Interviewer: The target is a VOC domain-containing protein from Actinomycetes, possibly a single domain of it: MSIATLRGVTLDCADPRALARFYQELTGMQLGYDSDEFVALTDGSGCDLGFQRVDGYRAPQWPGQDVPQQMHLDLRVADLDAAEKSALGCGAVRPDHQPGGDRWRVLLDPAGHPFCLVTG

The starting binder is a nanobody: EVQLVESGGGLVQAGGSLRLFCAASGFTVGKYQMSWLRQAPGKRREWVALINKEGRINYADSVKDRFTISRDNAKNTVSLQMNSLKPEDTAIYFCARFESEKGGRSAGFIEYWGQGTQVTVSS

Where does it sit?

Designer: It lies against the target's strand from Gln30 to Asp34, beside a loop carrying the acidic Asp36 and Glu37. Numbering is sequential along each chain, with no antibody scheme. All structures and outcomes here are computed, without experimental confirmation. Each variant carries replacements in the binder and is compared with the template, the best design so far.

Interviewer: Asn52, in CDR2, hydrogen-bonds to the backbone and side chain of target Asp34. Asn58 rests on target Leu31, and Ser106, in CDR3, grazes target Phe38. With leucine, glycine and alanine in their respective places, is the complex more or less stable?

Designer: Far less stable in the prediction, with no reliable pose. Leucine cannot make asparagine's side-chain hydrogen bonds, but any of the three could be responsible.

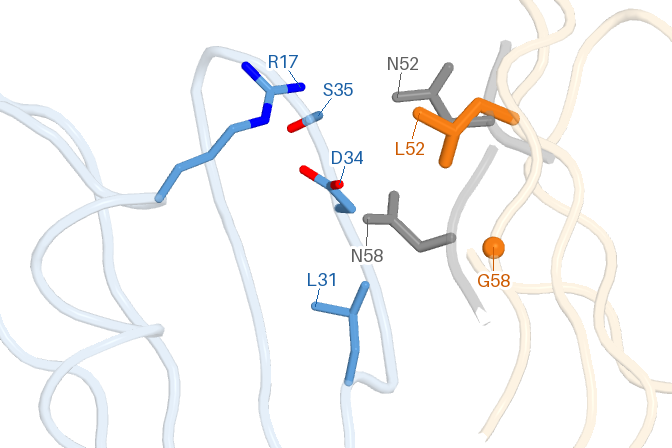
Leucine and glycine in place of Asn52 and Asn58 near target Leu31 and Asp34, with old side chains gray, new ones orange and target residues blue. These views use one predicted model apiece and draw its polar contacts as dashes; some don't hold up in repeat predictions, and the text doesn't count them.

Interviewer: Does arginine alone in place of Asn52, the partner of target Asp34, weaken or strengthen the association?

Designer: It greatly weakens the predicted association and leaves the pose uncertain. A positive charge might seem to suit aspartate, but arginine is probably too long to reproduce those close hydrogen bonds.

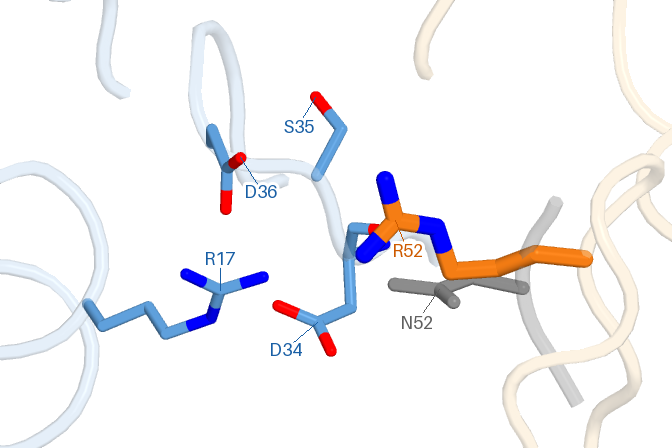
Arginine in place of Asn52, near target Arg17, Asp34 and Asp36.

Interviewer: What's the verdict on lysine in place of Asn52, with valine and tyrosine in place of Glu101 and Ala107, which both brush target Phe38?

Designer: Unfavourable, with much weaker predicted binding and no settled pose. Losing Asn52 may suffice, though the others could contribute.

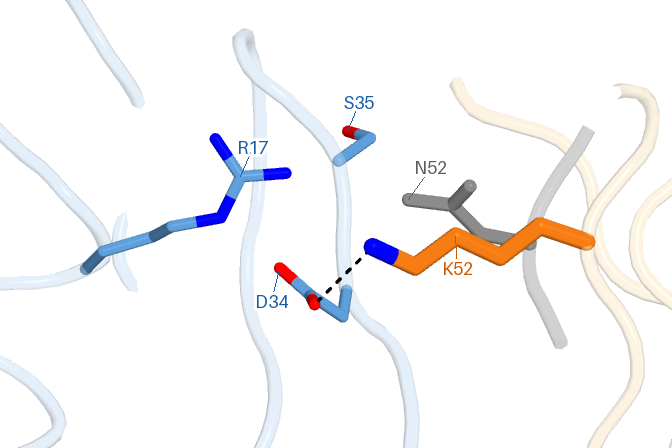
Lysine in place of Asn52, near target Arg17, Asp34 and Ser35.

Interviewer: Gln33, in CDR1, lies against target Tyr33 and hydrogen-bonds to the target backbone at Gly32 and Asp34. Does histidine in its place strengthen the hold?

Designer: No, predicted binding gets weaker, and the placement becomes unreliable. A rigid ring probably cannot reach both backbone sites as glutamine's flexible amide does.

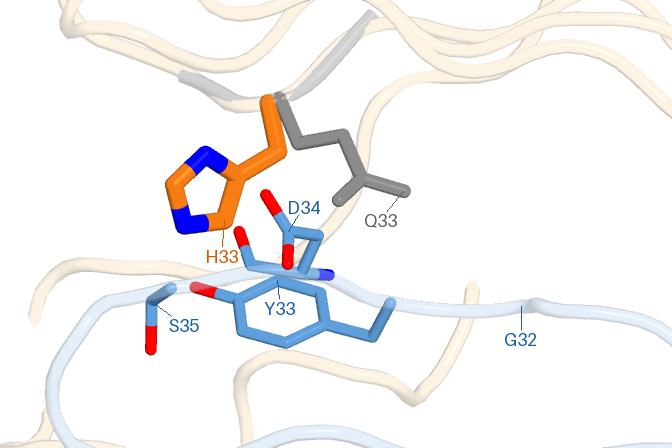
Histidine in place of Gln33, overlaid on the earlier pose beside target Gly32, Tyr33 and Asp34.

Interviewer: Phe109, in CDR3, leans on target Arg7. Does leucine in its place improve complementarity?

Designer: Yes, predicted binding improves, and this becomes the template. Leu109 settles against target Tyr33. In CDR2, Lys53 gains a salt bridge to target Glu37, while Asn52 and Glu54 gain packing against target Asp34 and Ser35, respectively. Framework Arg44 loses its packing against target Gly44. The smaller hydrophobic side chain may let the binder seat differently.

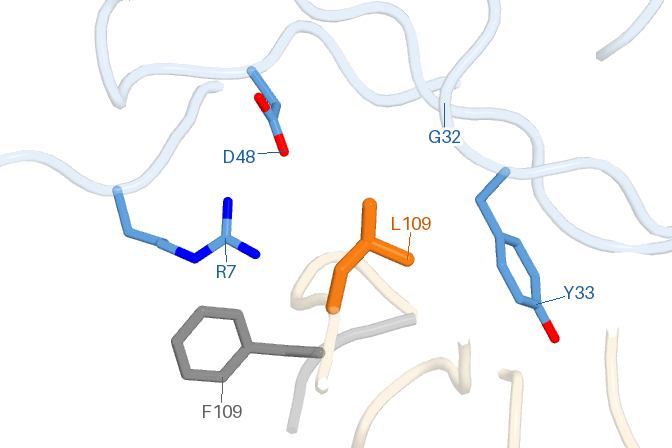
Leucine in place of Phe109, near target Arg7 and Tyr33.

Interviewer: Ser100 also touches target Tyr33. With phenylalanine in its place, is the complex more or less stable?

Designer: About equally stable, as modelled, so the template stays. Phe100 contacts target Tyr33, Glu37, Phe38 and Gln52, and its backbone hydrogen-bonds to that tyrosine. However, binder Leu50 and Glu54 lose packing along target Asp34 to Asp36, which may cancel the gain.

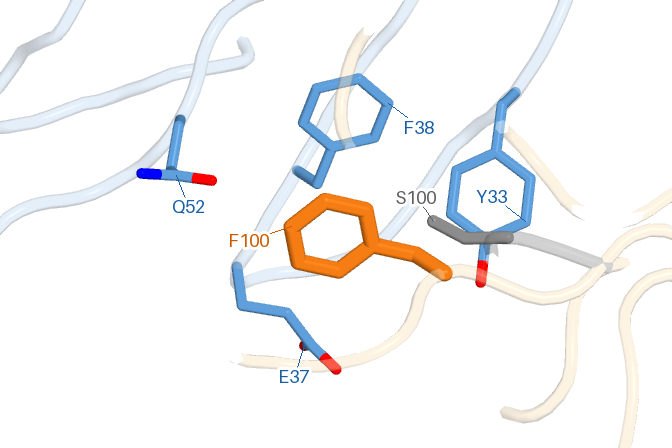
Phenylalanine in place of Ser100, near target Tyr33, Glu37, Phe38 and Gln52.

Interviewer: Leu50 rests on target Leu31 and Asp34, Gly104 skims target Glu37 and Phe38, and Gly108 grazes target Arg7. Do lysines in place of Leu50 and Gly104, with tryptophan in place of Gly108, weaken or strengthen the association?

Designer: They weaken it sharply in the prediction, and no dependable pose emerges. Burying a charge against leucine or crowding CDR3 could each be costly, but the effects aren't separated.

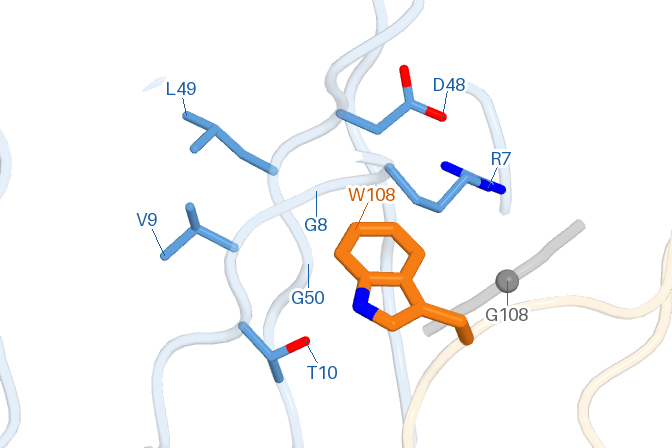
Tryptophan in place of Gly108, near target Arg7, Thr10 and Asp48.

Interviewer: What's the verdict on methionine in place of Ser106, which lightly touches target Phe38 and Gln52?

Designer: Neutral, with predicted binding essentially unchanged, so it isn't kept. Met106 reaches target Arg7, Gly8, Phe38, Asp48 and Leu49, while binder Leu50 loses target Asp34. The cost of ordering a flexible side chain may offset the added contact.

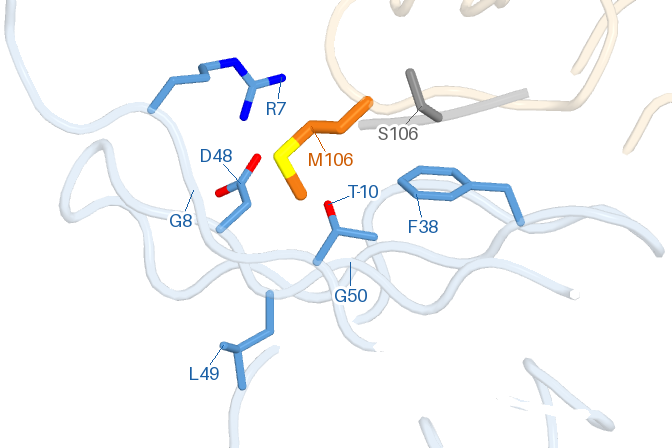
Methionine in place of Ser106, near target Arg7, Phe38 and Asp48.

Interviewer: Glu99 grazes target Tyr33, and Ser100 sits against it. Do phenylalanine and methionine in their respective places, plus lysine in place of Asn52 at target Asp34, strengthen the hold?

Designer: No, computed binding gets far weaker, with no trustworthy pose. Losing the asparagine's hydrogen bonds is again a plausible cause, though not an isolated one.

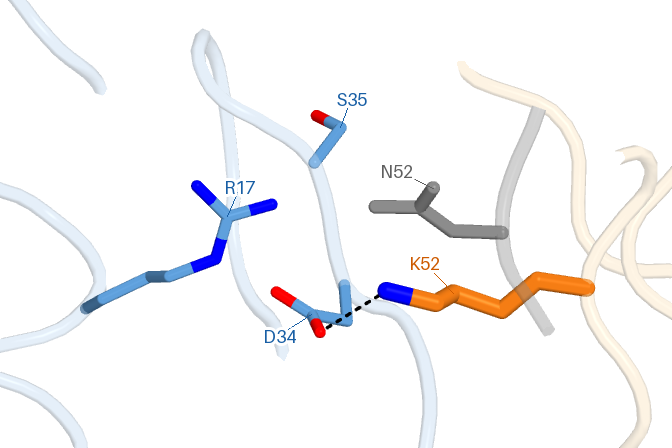
Lysine in place of Asn52, beside target Arg17, Asp34 and Ser35.

Interviewer: Take tryptophan in place of Asn52, glycine in place of Ser106 and phenylalanine back in place of Leu109. The old residues meet the target at Asp34, faintly at Phe38 and Gln52, and at Tyr33, respectively. Does complementarity improve?

Designer: No, predicted binding worsens greatly, and the binder has no clear placement. This puts a bulky ring at a small polar site and undoes an earlier gain, and both probably hurt.

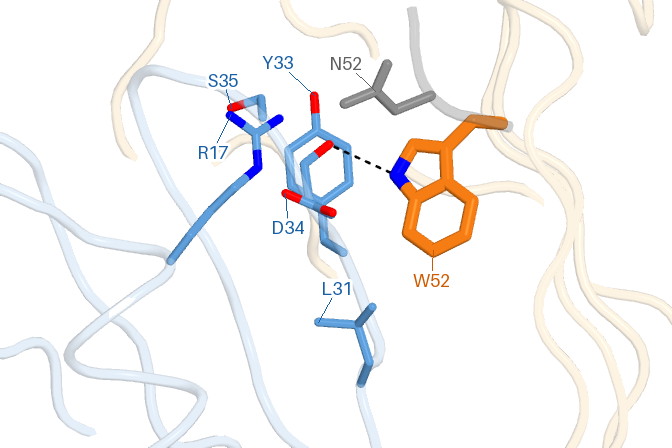
Tryptophan in place of Asn52, near target Leu31, Tyr33 and Asp34.

Interviewer: Gln33 bonds to the target's strand, Arg56 lies against the like-charged target Arg17, and Ser106 skims target Phe38 and Gln52. With tyrosine, glycine and threonine in their respective places, is the complex more or less stable?

Designer: Much less stable by prediction, with the pose unresolved. Losing glutamine's hydrogen bonds may outweigh any relief from charge repulsion.

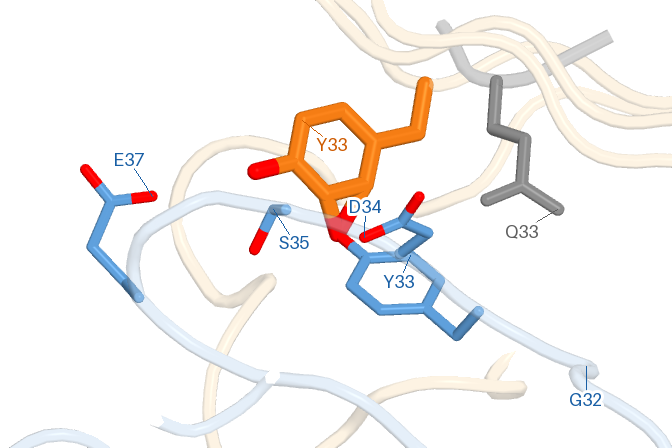
Tyrosine in place of Gln33, near target Gly32, Tyr33 and Asp34.

Interviewer: Glu54 touches target Ser35 and Asp36 in the acidic loop, and Phe98 meets target Tyr33. Do aspartate and tyrosine in their respective places, with phenylalanine in place of the lightly engaged Ser106, weaken or strengthen the association?

Designer: They greatly weaken the modelled association. There are no reliable contacts to explain why. Aspartate retains the unfavourable charge, and either new aromatic side chain might crowd the interface.

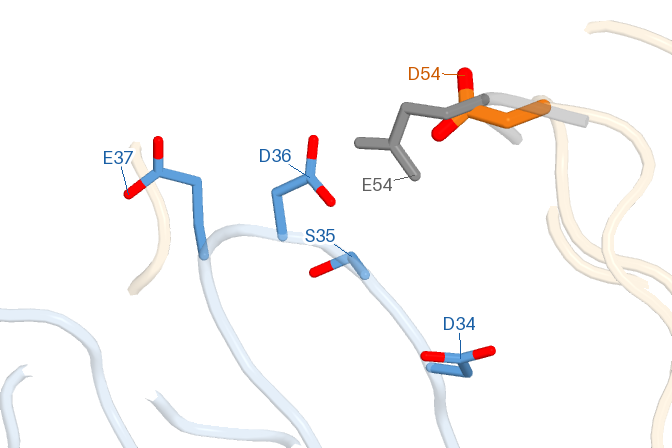
Aspartate in place of Glu54, near target Ser35, Asp36 and Glu37.

Interviewer: On this template, with Leu109, what's the verdict on histidine in place of Gln33, the partner of target Gly32 and Asp34?

Designer: Unfavourable, with far weaker predicted binding and no convincing pose. The preference for glutamine appears to hold on both templates.

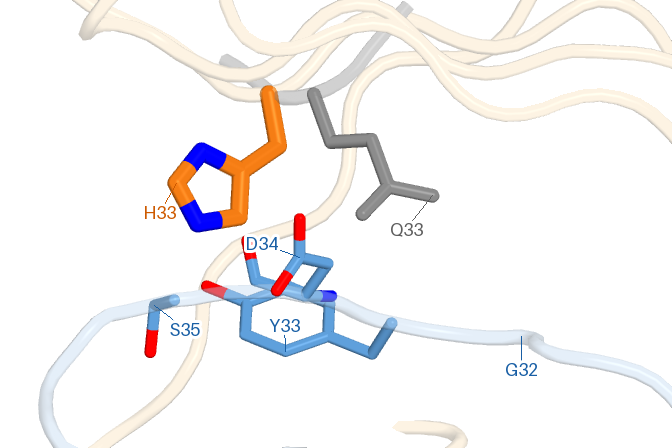
Histidine in place of Gln33, near target Gly32, Tyr33 and Asp34.

Interviewer: Ser106 hardly reaches target Phe38 and Gln52, and Gly108 only skims target Arg7. Does isoleucine in place of each strengthen the hold?

Designer: Yes, predicted binding strengthens, and both enter the template. Ile106 merely grazes target Gln52, and Ile108 target Arg7, so their own contacts don't explain it. Binder Arg56 gains a salt bridge to target Asp34, which loses packing from binder Leu50 and Asn52. Binder Arg44 trades a hydrogen bond to target Asp43 for packing against target Gly44 and Ser45. The branched side chains may stiffen CDR3 in a useful shape.

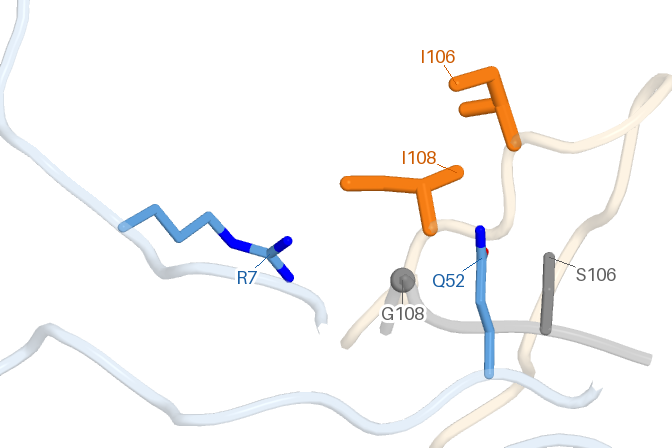
Isoleucines in place of Ser106 and Gly108 near target Arg7 and Gln52, with the old binder overlaid on the new pose.

Interviewer: Glu54 now has no consistent contact, and Lys102 brushes target Arg53. Ala107 lies against target Phe38 and Gln52, its backbone hydrogen-bonding to the latter. Do tyrosine in place of Glu54, arginine in place of Lys102 and serine in place of Ala107 improve complementarity?

Designer: Yes, computed binding improves, and all three carry forward. Tyr54 covers target Ser35 and Asp36 and hydrogen-bonds to the latter's backbone. Arg102 bonds to the backbone of target Arg53. Ser107 keeps alanine's contacts and adds a side-chain hydrogen bond to target Gln52. Together these seem to outweigh losses at target Asp34, namely its backbone bond with binder Asn52 and its salt bridge with binder Arg56.

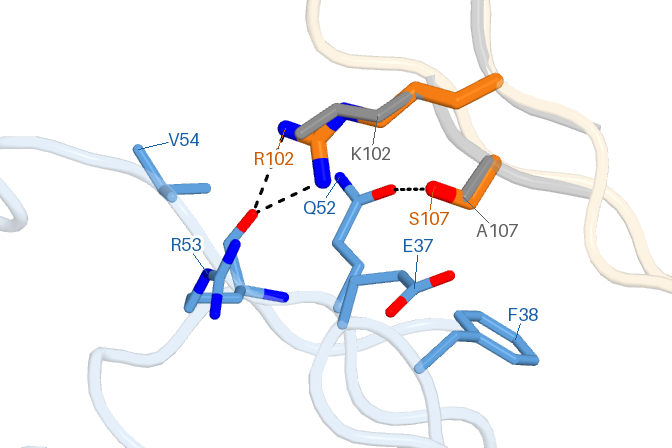
Serine in place of Ala107 and arginine in place of Lys102, near target Phe38, Gln52 and Arg53.

Interviewer: Tyr54 holds that target loop. Ser100 touches target Tyr33 and Phe38, bonding to the former through its own backbone, and Gly103 has no regular partner. With glutamate, valine and lysine in their respective places, is the complex more or less stable?

Designer: About equally stable in the prediction, so the template stands. Glu54 and Lys103 make no lasting contact, and Val100 keeps the packing without the hydrogen bond. Both lost interactions with target Asp34 return, perhaps compensating, so Tyr54 doesn't look indispensable.

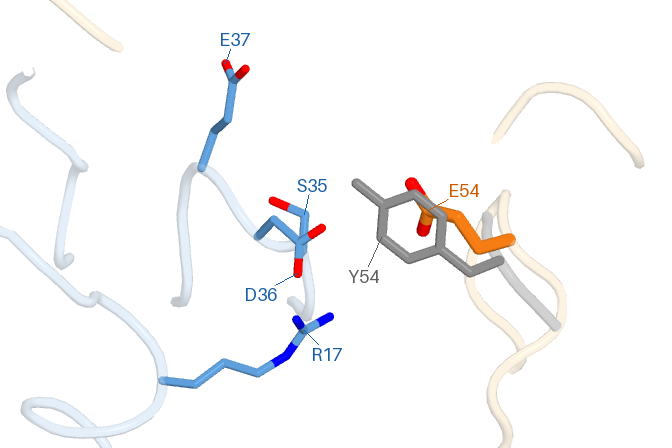
Glutamate in place of Tyr54, near target Ser35, Asp36 and Glu37.

Interviewer: Arg56 remains near the positive target Arg17, and Ser107 fits against target Phe38 and Gln52. Do tryptophan in place of Arg56 and glutamine in place of Ser107 strengthen the hold?

Designer: No, predicted binding gets far weaker. Trp56 rests on target Arg17. Gln107 keeps serine's packing and backbone bond and reaches the backbone of target Glu37, but the side-chain bond to target Gln52 disappears, as does binder Arg102's bond to target Arg53. The longer side chain may displace CDR3, though tryptophan could share the blame.

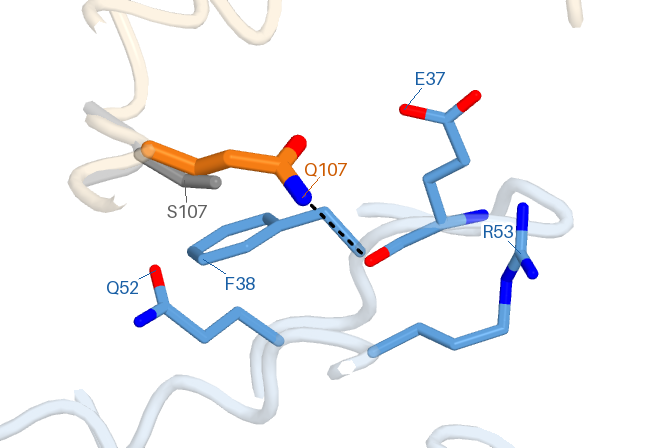
Glutamine in place of Ser107, near target Glu37, Phe38, Gln52 and Arg53.

Interviewer: Which design comes out best?

Designer: The template carrying Tyr54, Arg102, Ile106, Ser107, Ile108 and Leu109. Its predicted binding is far better than the starting binder's, with moderate confidence in the interface. Its sequence is: EVQLVESGGGLVQAGGSLRLFCAASGFTVGKYQMSWLRQAPGKRREWVALINKYGRINYADSVKDRFTISRDNAKNTVSLQMNSLKPEDTAIYFCARFESERGGRISILIEYWGQGTQVTVSS

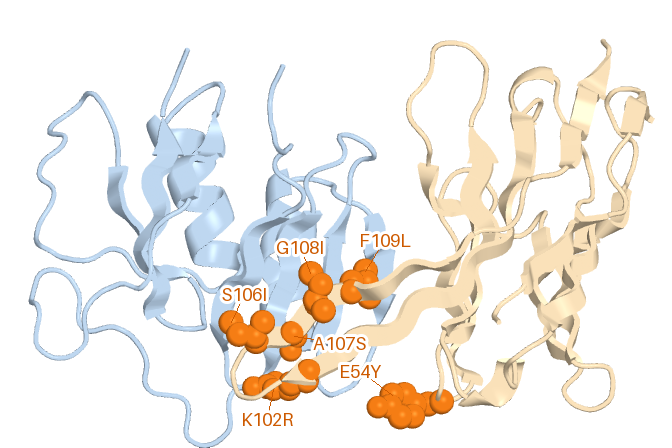
The whole final complex, target pale blue and binder pale orange, with side chains that differ from the start as orange spheres.

Interviewer: What does this target want from a binder?

Designer: The predictions favour amides at binder positions 33 and 52: glutamine to bond with the target's strand backbone, and asparagine to meet target Asp34. Around them, they favour hydrophobic cover, with binder Trp47 and Leu50 on target Leu31, and binder Phe98 and Leu109 on target Tyr33. Leucine in place of Phe109 is the only gain traced to a single replacement.

They also favour the isoleucines at 106 and 108 as a pair, and Tyr54, Arg102 and a small polar Ser107 as a hydrogen-bonding group. Binder Lys53 and Glu111 supply opposite charges for target Glu37 and Arg7. The predictions argue against rings at binder position 33, longer or hydrophobic side chains at 52, and counting on bulk at 100 or 106, where extra contact alone brings no computed gain.